Fitting a nanobody to an acidic helical face of an acyl carrier protein

The chemical problem at this site was that exposed hydrophobic side chains lay interspersed with carboxylates on a largely helical surface. A binder covering the greasy groups also had to accommodate charged neighbors that are costly to strip of water. The target was an acyl carrier protein from Paenibacillus, and the binder was a nanobody. The structures and effects on binding described here are a model's predictions, plausible perhaps, but never measured.

Target sequence: MITKVDGLKNFIASICQEKMNIAIPEVIDTEGAVETVFQLDSISMFELIVNLEDKYDTKVPDDDIERIGRMNLHELCNYFEERTVAHG

Starting nanobody sequence: QVQLQESGGGLVQAGGSLRLSCAASAAISGIYLYGWYRQAPGKERAAAAAASGGGRTYAADSVKGRFTISRDNAKNTVYLQMNSLKPEDTAVYYCAARWDSDTYTLYWGQGTQVTVSS

Numbering runs sequentially along each chain, without an antibody scheme. In the starting model, the nanobody's CDR1 residues Y32 and L33 lay against target E47, with L33 also reaching F46. From CDR2, Y58 covered target S42, I43, F46, I65 and E66, while R56 ran past F46 and V50 to E53 and D62. In CDR3, R98 paired with target E47. Each mutant was built on the current lead, initially this design, and compared with it.

R56->P, in CDR2, ranked worse. The arginine had laid its long stem against target F46 and V50, formed salt bridges with E53 and D62, and hydrogen-bonded to the backbone of V60, at the price of sitting near the positive K59. Proline has neither that reach nor any hydrogen-bond donor, and it constrains the backbone. The model could not place this mutant reliably.

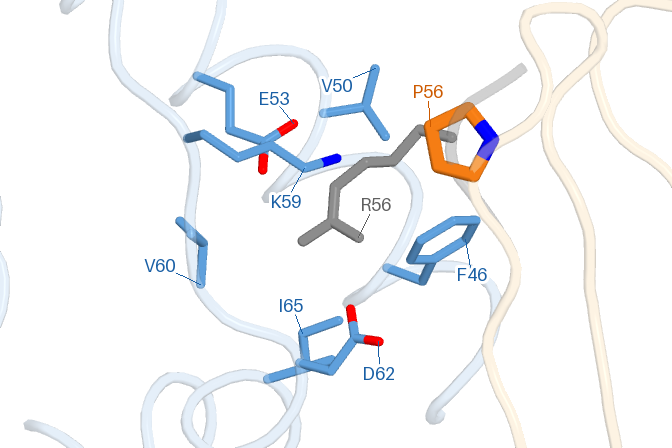
R56->P near target F46, E53, V60 and D62, with the old side chain gray, the new one orange and target residues blue. Dashes in these pictures mark polar contacts in a single prediction; the text counts only contacts that most of the models share.

The predicted effect of L33->F, in CDR1, was neutral. Phenylalanine kept the leucine's contacts with target F46 and E47 and extended to V50, while the neighboring binder residue Y32 stopped resting on E47. There seemed to be room for a larger hydrophobe but no net reward, so leucine stayed.

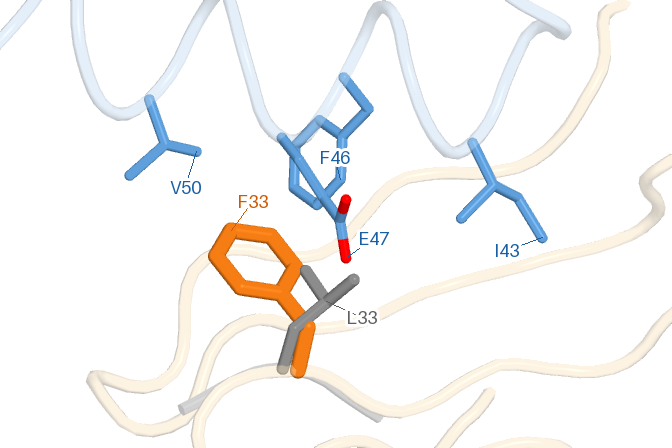
L33->F beside target I43, F46, E47 and V50.

G30->R, also in CDR1, left the ranking essentially unchanged. Neither glycine nor arginine made a lasting contact with the target. A positive charge might seem attractive against an acidic protein, but this one found no partner.

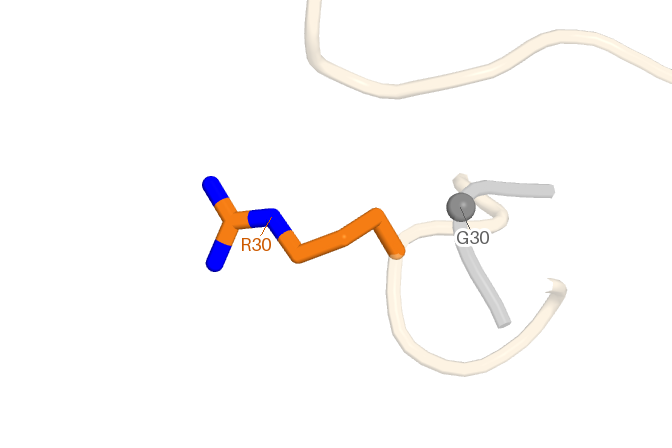
G30->R, with no target residue near enough to be drawn.

The calculation disfavored R56->H. Histidine still touched target F46 and K59 and hydrogen-bonded to E53, but the salt bridges, the V50 contact and the bond to the V60 backbone were gone. A short, mostly neutral ring apparently could not replace what arginine did along its length.

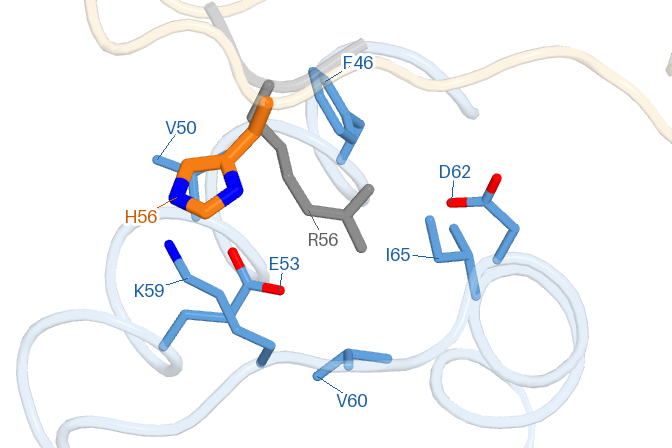
R56->H among target F46, E53, K59, V60 and D62.

Y104->F, in CDR3, ranked about level with the current lead. The ring remained against target E18 and N21 and added a contact with K19. The tyrosine hydroxyl had made no hydrogen bond to the target in this model, which may be why its removal mattered little. Tyrosine was retained.

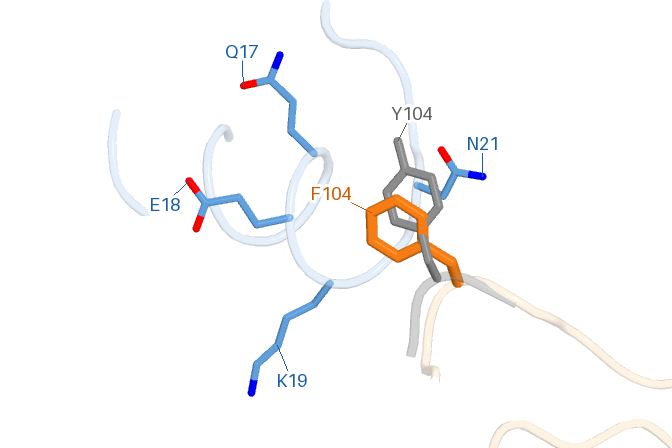
Y104->F next to target E18, K19 and N21.

R56->W had a strongly negative predicted effect. Tryptophan gave up the charge that had paired with target E53 and D62, and put a broad, rigid ring where a flexible chain had crossed F46. A poor steric fit is a reasonable guess, although the mutant yielded no trustworthy complex in which to check it.

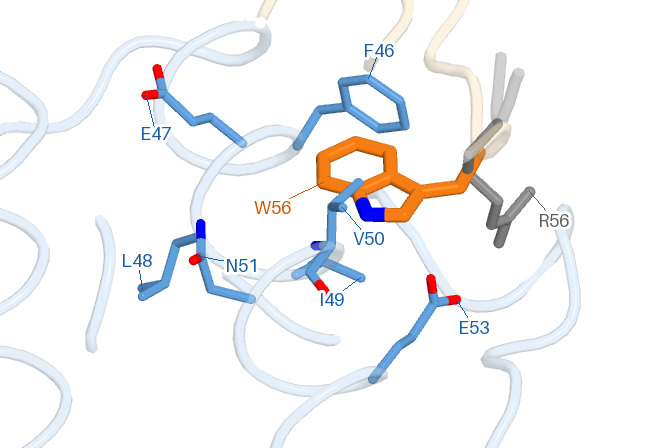
R56->W laid onto the earlier design's pose, near target F46, I49, V50 and E53.

With A51->V, in CDR2, the calculation showed no real preference. Alanine had only grazed target F46, and valine made no steady contact at all. Nearby, binder S52 picked up F46 while R56 lost V50, small adjustments that may have offset each other.

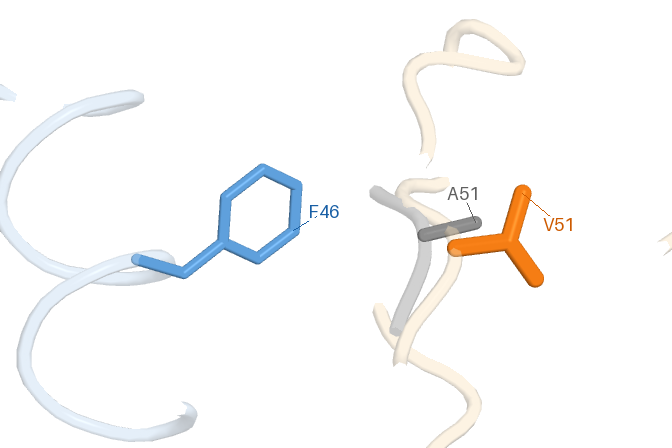
A51->V in the vicinity of target F46.

L33->E ranked far worse, and the model no longer settled on a binding mode. Leucine had rested on target F46 and E47, so glutamate in the same place would press a carboxylate against both an aromatic ring and another carboxylate. Together with the tolerated phenylalanine, this suggested that position 33 needed nonpolar surface more than one exact shape.

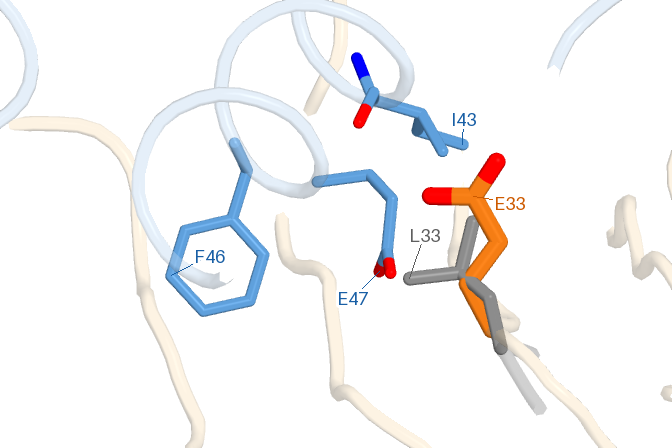
L33->E facing target I43, F46 and E47.

R56->I was strongly disfavored by the calculation. Isoleucine offered hydrophobic surface for target F46, but nothing for E53, D62 or the V60 backbone. It also branches at the beta carbon, which puts bulk close to the main chain and may have suited this loop poorly. With the predicted complex unreliable, those causes could not be separated.

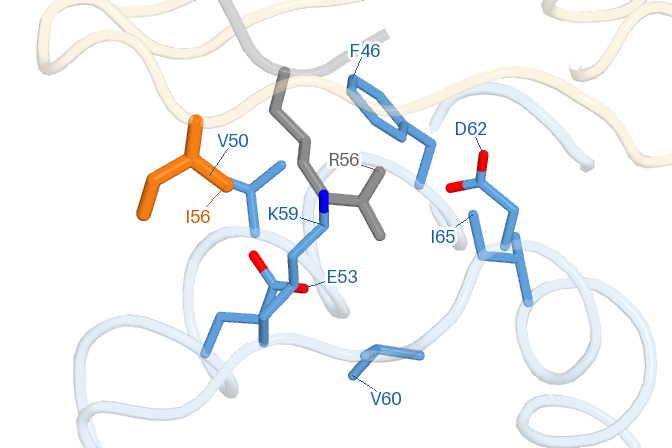
R56->I with target F46, V50, E53, D62 and I65.

R56->K made no appreciable difference to the ranking. Lysine preserved the salt bridges to target E53 and D62, the hydrogen bond to the V60 backbone and the contact with F46. It exchanged V50 and K59 for I65, and binder S52 gained F46. Another long, flexible cation could evidently do much the same job, and the current lead kept its arginine.

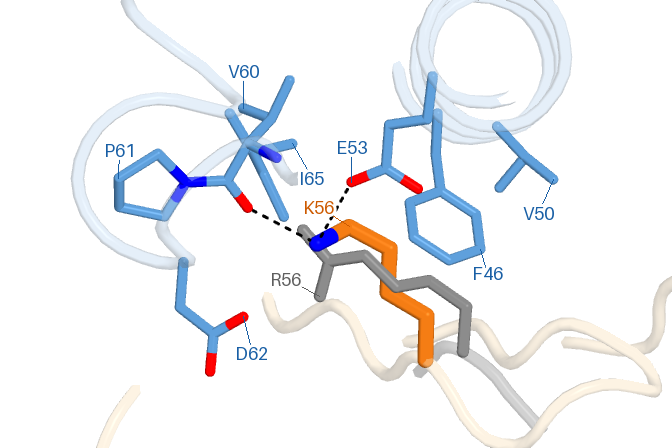
R56->K amid target F46, E53, V60, D62 and I65.

For R56->Y, the predicted effect was large and negative, and the docking became uncertain. Tyrosine can donate a hydrogen bond, but it cannot reproduce arginine's ion pairs with target E53 and D62. After histidine and tryptophan, the result added to the impression that rings fitted badly here.

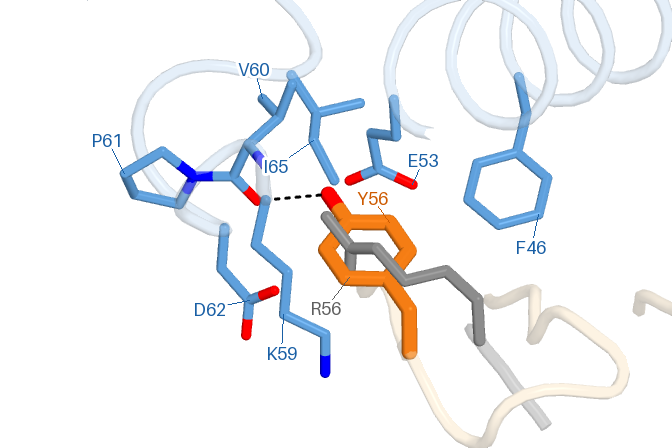
R56->Y near target F46, E53, K59 and D62.

Y58->A, in CDR2, ranked worse. The tyrosine had spread over target I43, F46 and I65 and hydrogen-bonded to S42 and E66, a good match for a spot where nonpolar and polar groups meet. Alanine removed the ring and the hydroxyl together, so their contributions could not be told apart, and no dependable placement emerged.

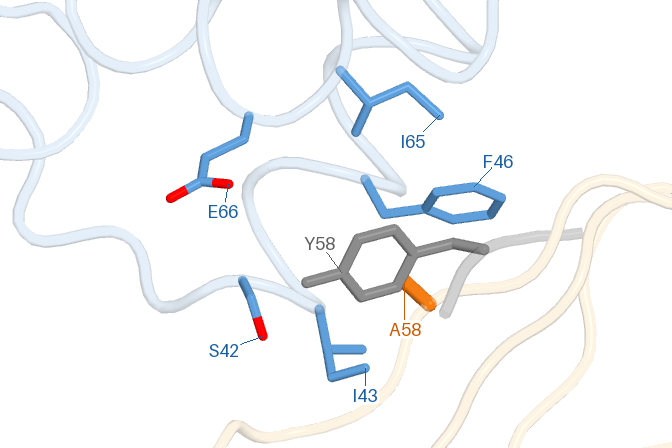
Y58->A opposite target S42, I43, F46, I65 and E66.

G35->Y, at the end of CDR1, was favored by the calculation. Glycine had made no steady contact, whereas the new ring settled against target I43. Binder Y37 and A50 both lost touch with I43, and Y37 also gave up its hydrogen bond to target D41. The tyrosine seems to have filled an empty space and covered the isoleucine more effectively than those residues had. This mutant became the current lead.

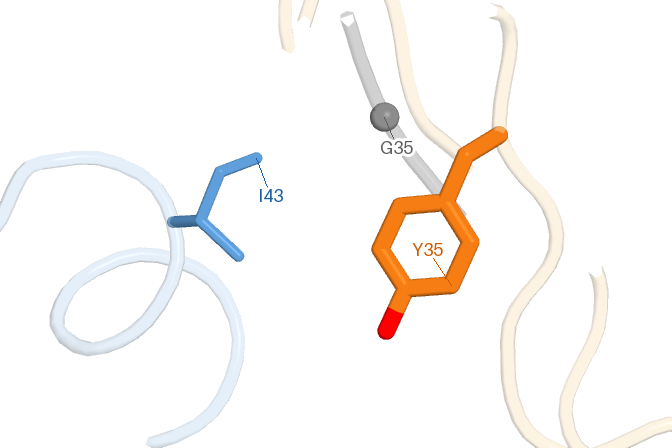
G35->Y alongside target I43.

A51->R, added to that design, ranked better. Like the alanine before it, the arginine only brushed target F46, and it formed no salt bridge, so the contacts did not explain the gain. Longer-range attraction to the acidic target or an effect on CDR2 shape would each be compatible with valine's neutral result, but both are conjecture. The current lead now carried G35->Y/A51->R.

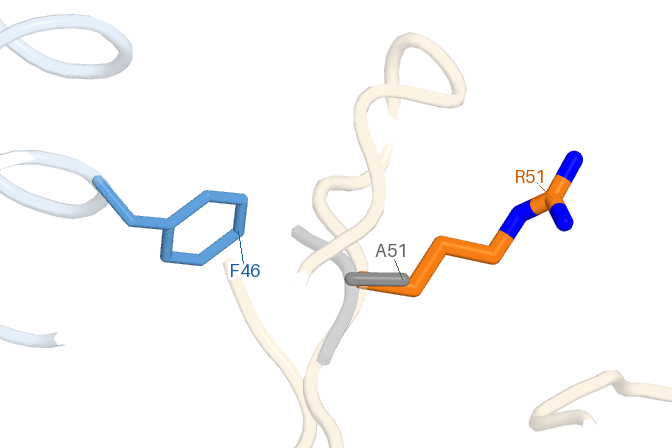
A51->R shown with target F46.

The predicted effect of R56->L was positive. In the current lead, arginine touched target F46 and I49 and still held E53, D62 and the V60 backbone. Leucine surrendered those polar bonds but nestled among F46, I49, V60, D62 and I65. Meanwhile binder T57 hydrogen-bonded to D62 through both backbone and side chain, and framework K64 formed a salt bridge with target E66.

My reading is that a compact hydrophobe filled a shallow recess while its neighbor took over the care of D62. Leucine branches farther from the backbone than isoleucine, which could account for their opposite outcomes, but isoleucine was tried before the mutations at 35 and 51, so the comparison was not clean. The current lead became G35->Y/A51->R/R56->L.

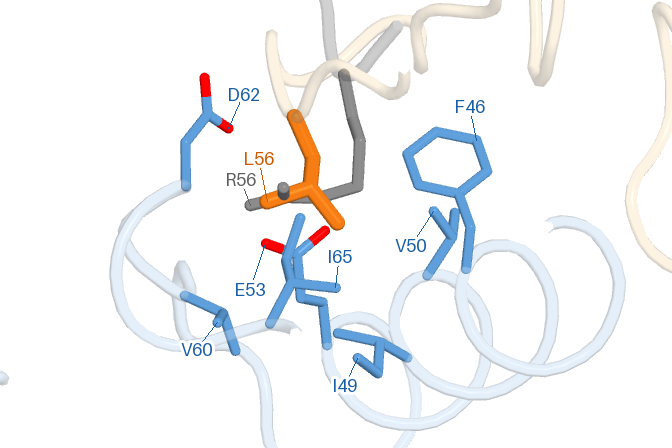
R56->L among target F46, I49, V60, D62 and I65.

The calculation strongly disfavored G55->Y, in CDR2. Both residues made only glancing contact with target D62, yet the interface shifted elsewhere. Binder L56 lost target V60, Y32 lost its hydrogen bond to D54, and S101 lost its backbone bond to K19. In exchange, binder R98 and T103 bonded to K19 and Y104 touched E18. Glycine permits backbone angles that other residues resist, so the mutation may have strained the CDR2 turn and disturbed the seating of the nanobody.

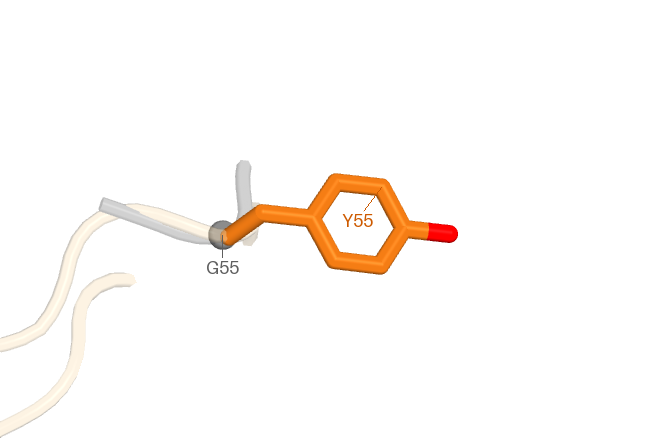
G55->Y, with no target residue within drawing range.

L56->N ranked worse than the current lead. Asparagine, similar in size but polar, kept target F46 and hydrogen-bonded to E53 and K59. It abandoned I49, V60, D62 and I65, and the backbone bond from binder T57 to D62 disappeared. As with histidine, neutral hydrogen bonds appeared to be poor compensation for either salt bridges or a snug hydrophobic fit.

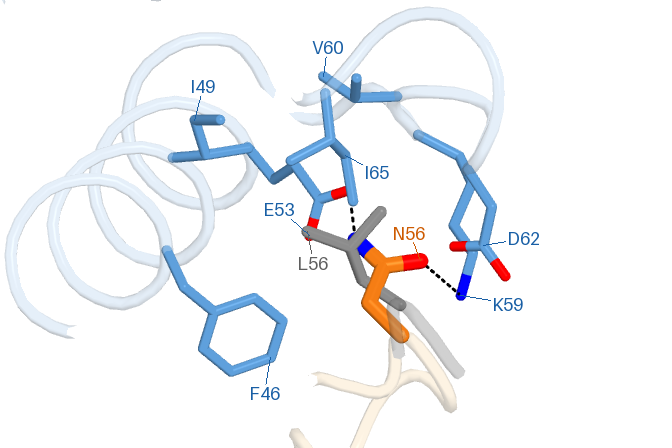
L56->N with target F46, I49, E53, K59 and I65.

Y58->K had a markedly negative predicted effect. In the current lead, tyrosine hydrogen-bonded to target S42 and lay across S42, I43 and F46. Lysine retained only F46 and made no salt bridge with nearby E66. Binder Y35 and Y104 also lost their hold on target E47, although Y104 gained E18. Considered with the alanine mutant, this suggested that the broad ring helped seat the whole interface.

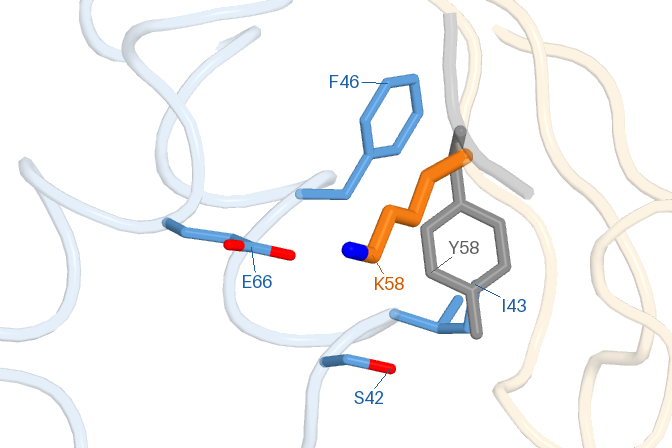
Y58->K beside target S42, I43, F46 and E66.

L56->Y ranked much worse, with no convincing arrangement of the complex. Leucine had fitted between target F46, I49, V60 and I65, a space probably ill-shaped for a long, flat ring. Tyrosine had now been disfavored as a replacement for both arginine and leucine, which pointed to shape as well as lost charge.

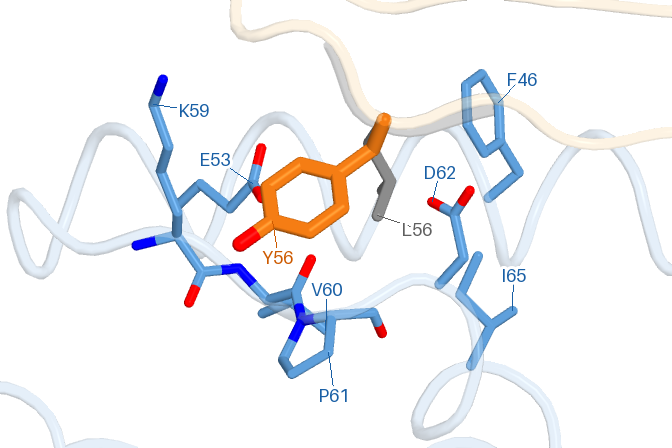
L56->Y laid onto the earlier design's pose, near target F46, V60, D62 and I65.

The best design overall was G35->Y/A51->R/R56->L. It ranked far better than the starting nanobody, and its interface was predicted with confidence.

Final nanobody sequence: QVQLQESGGGLVQAGGSLRLSCAASAAISGIYLYYWYRQAPGKERAAAAARSGGGLTYAADSVKGRFTISRDNAKNTVYLQMNSLKPEDTAVYYCAARWDSDTYTLYWGQGTQVTVSS

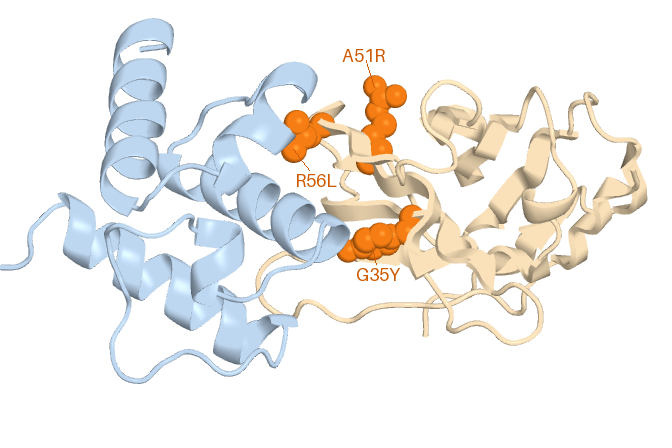
The whole final complex, with the target pale blue, the nanobody pale orange and the side chains that differ from the start as orange spheres.

For this target, the predictions favored close nonpolar coverage of F46 and its neighbors I43, I49, V50, V60 and I65. On the binder, that meant leucine or phenylalanine at 33, tyrosine at 35 over target I43, and tyrosine at 58 with its hydrogen bond to target S42. Position 56 accepted a long cation, arginine or lysine, but leucine ranked above arginine once Y35 and R51 were present. Arginine was also preferred at 51, for reasons that remained unclear.

Around that center, the final model gave polar partners to the target's carboxylates: binder Y35, R98 and Y104 for E47, Y32 for D54, T57 for D62, and K64 for E66. These pairings were mostly not tested individually. The calculations argued against an acid at 33, alanine or lysine at 58, and tyrosine in place of the glycine at 55. At 56 they disfavored aromatic rings, proline, asparagine and, at least in the starting design, isoleucine. Positive charge alone was no dependable route to better predicted binding, and the side chains most clearly favored were those whose shape matched the hydrophobic surface beneath them.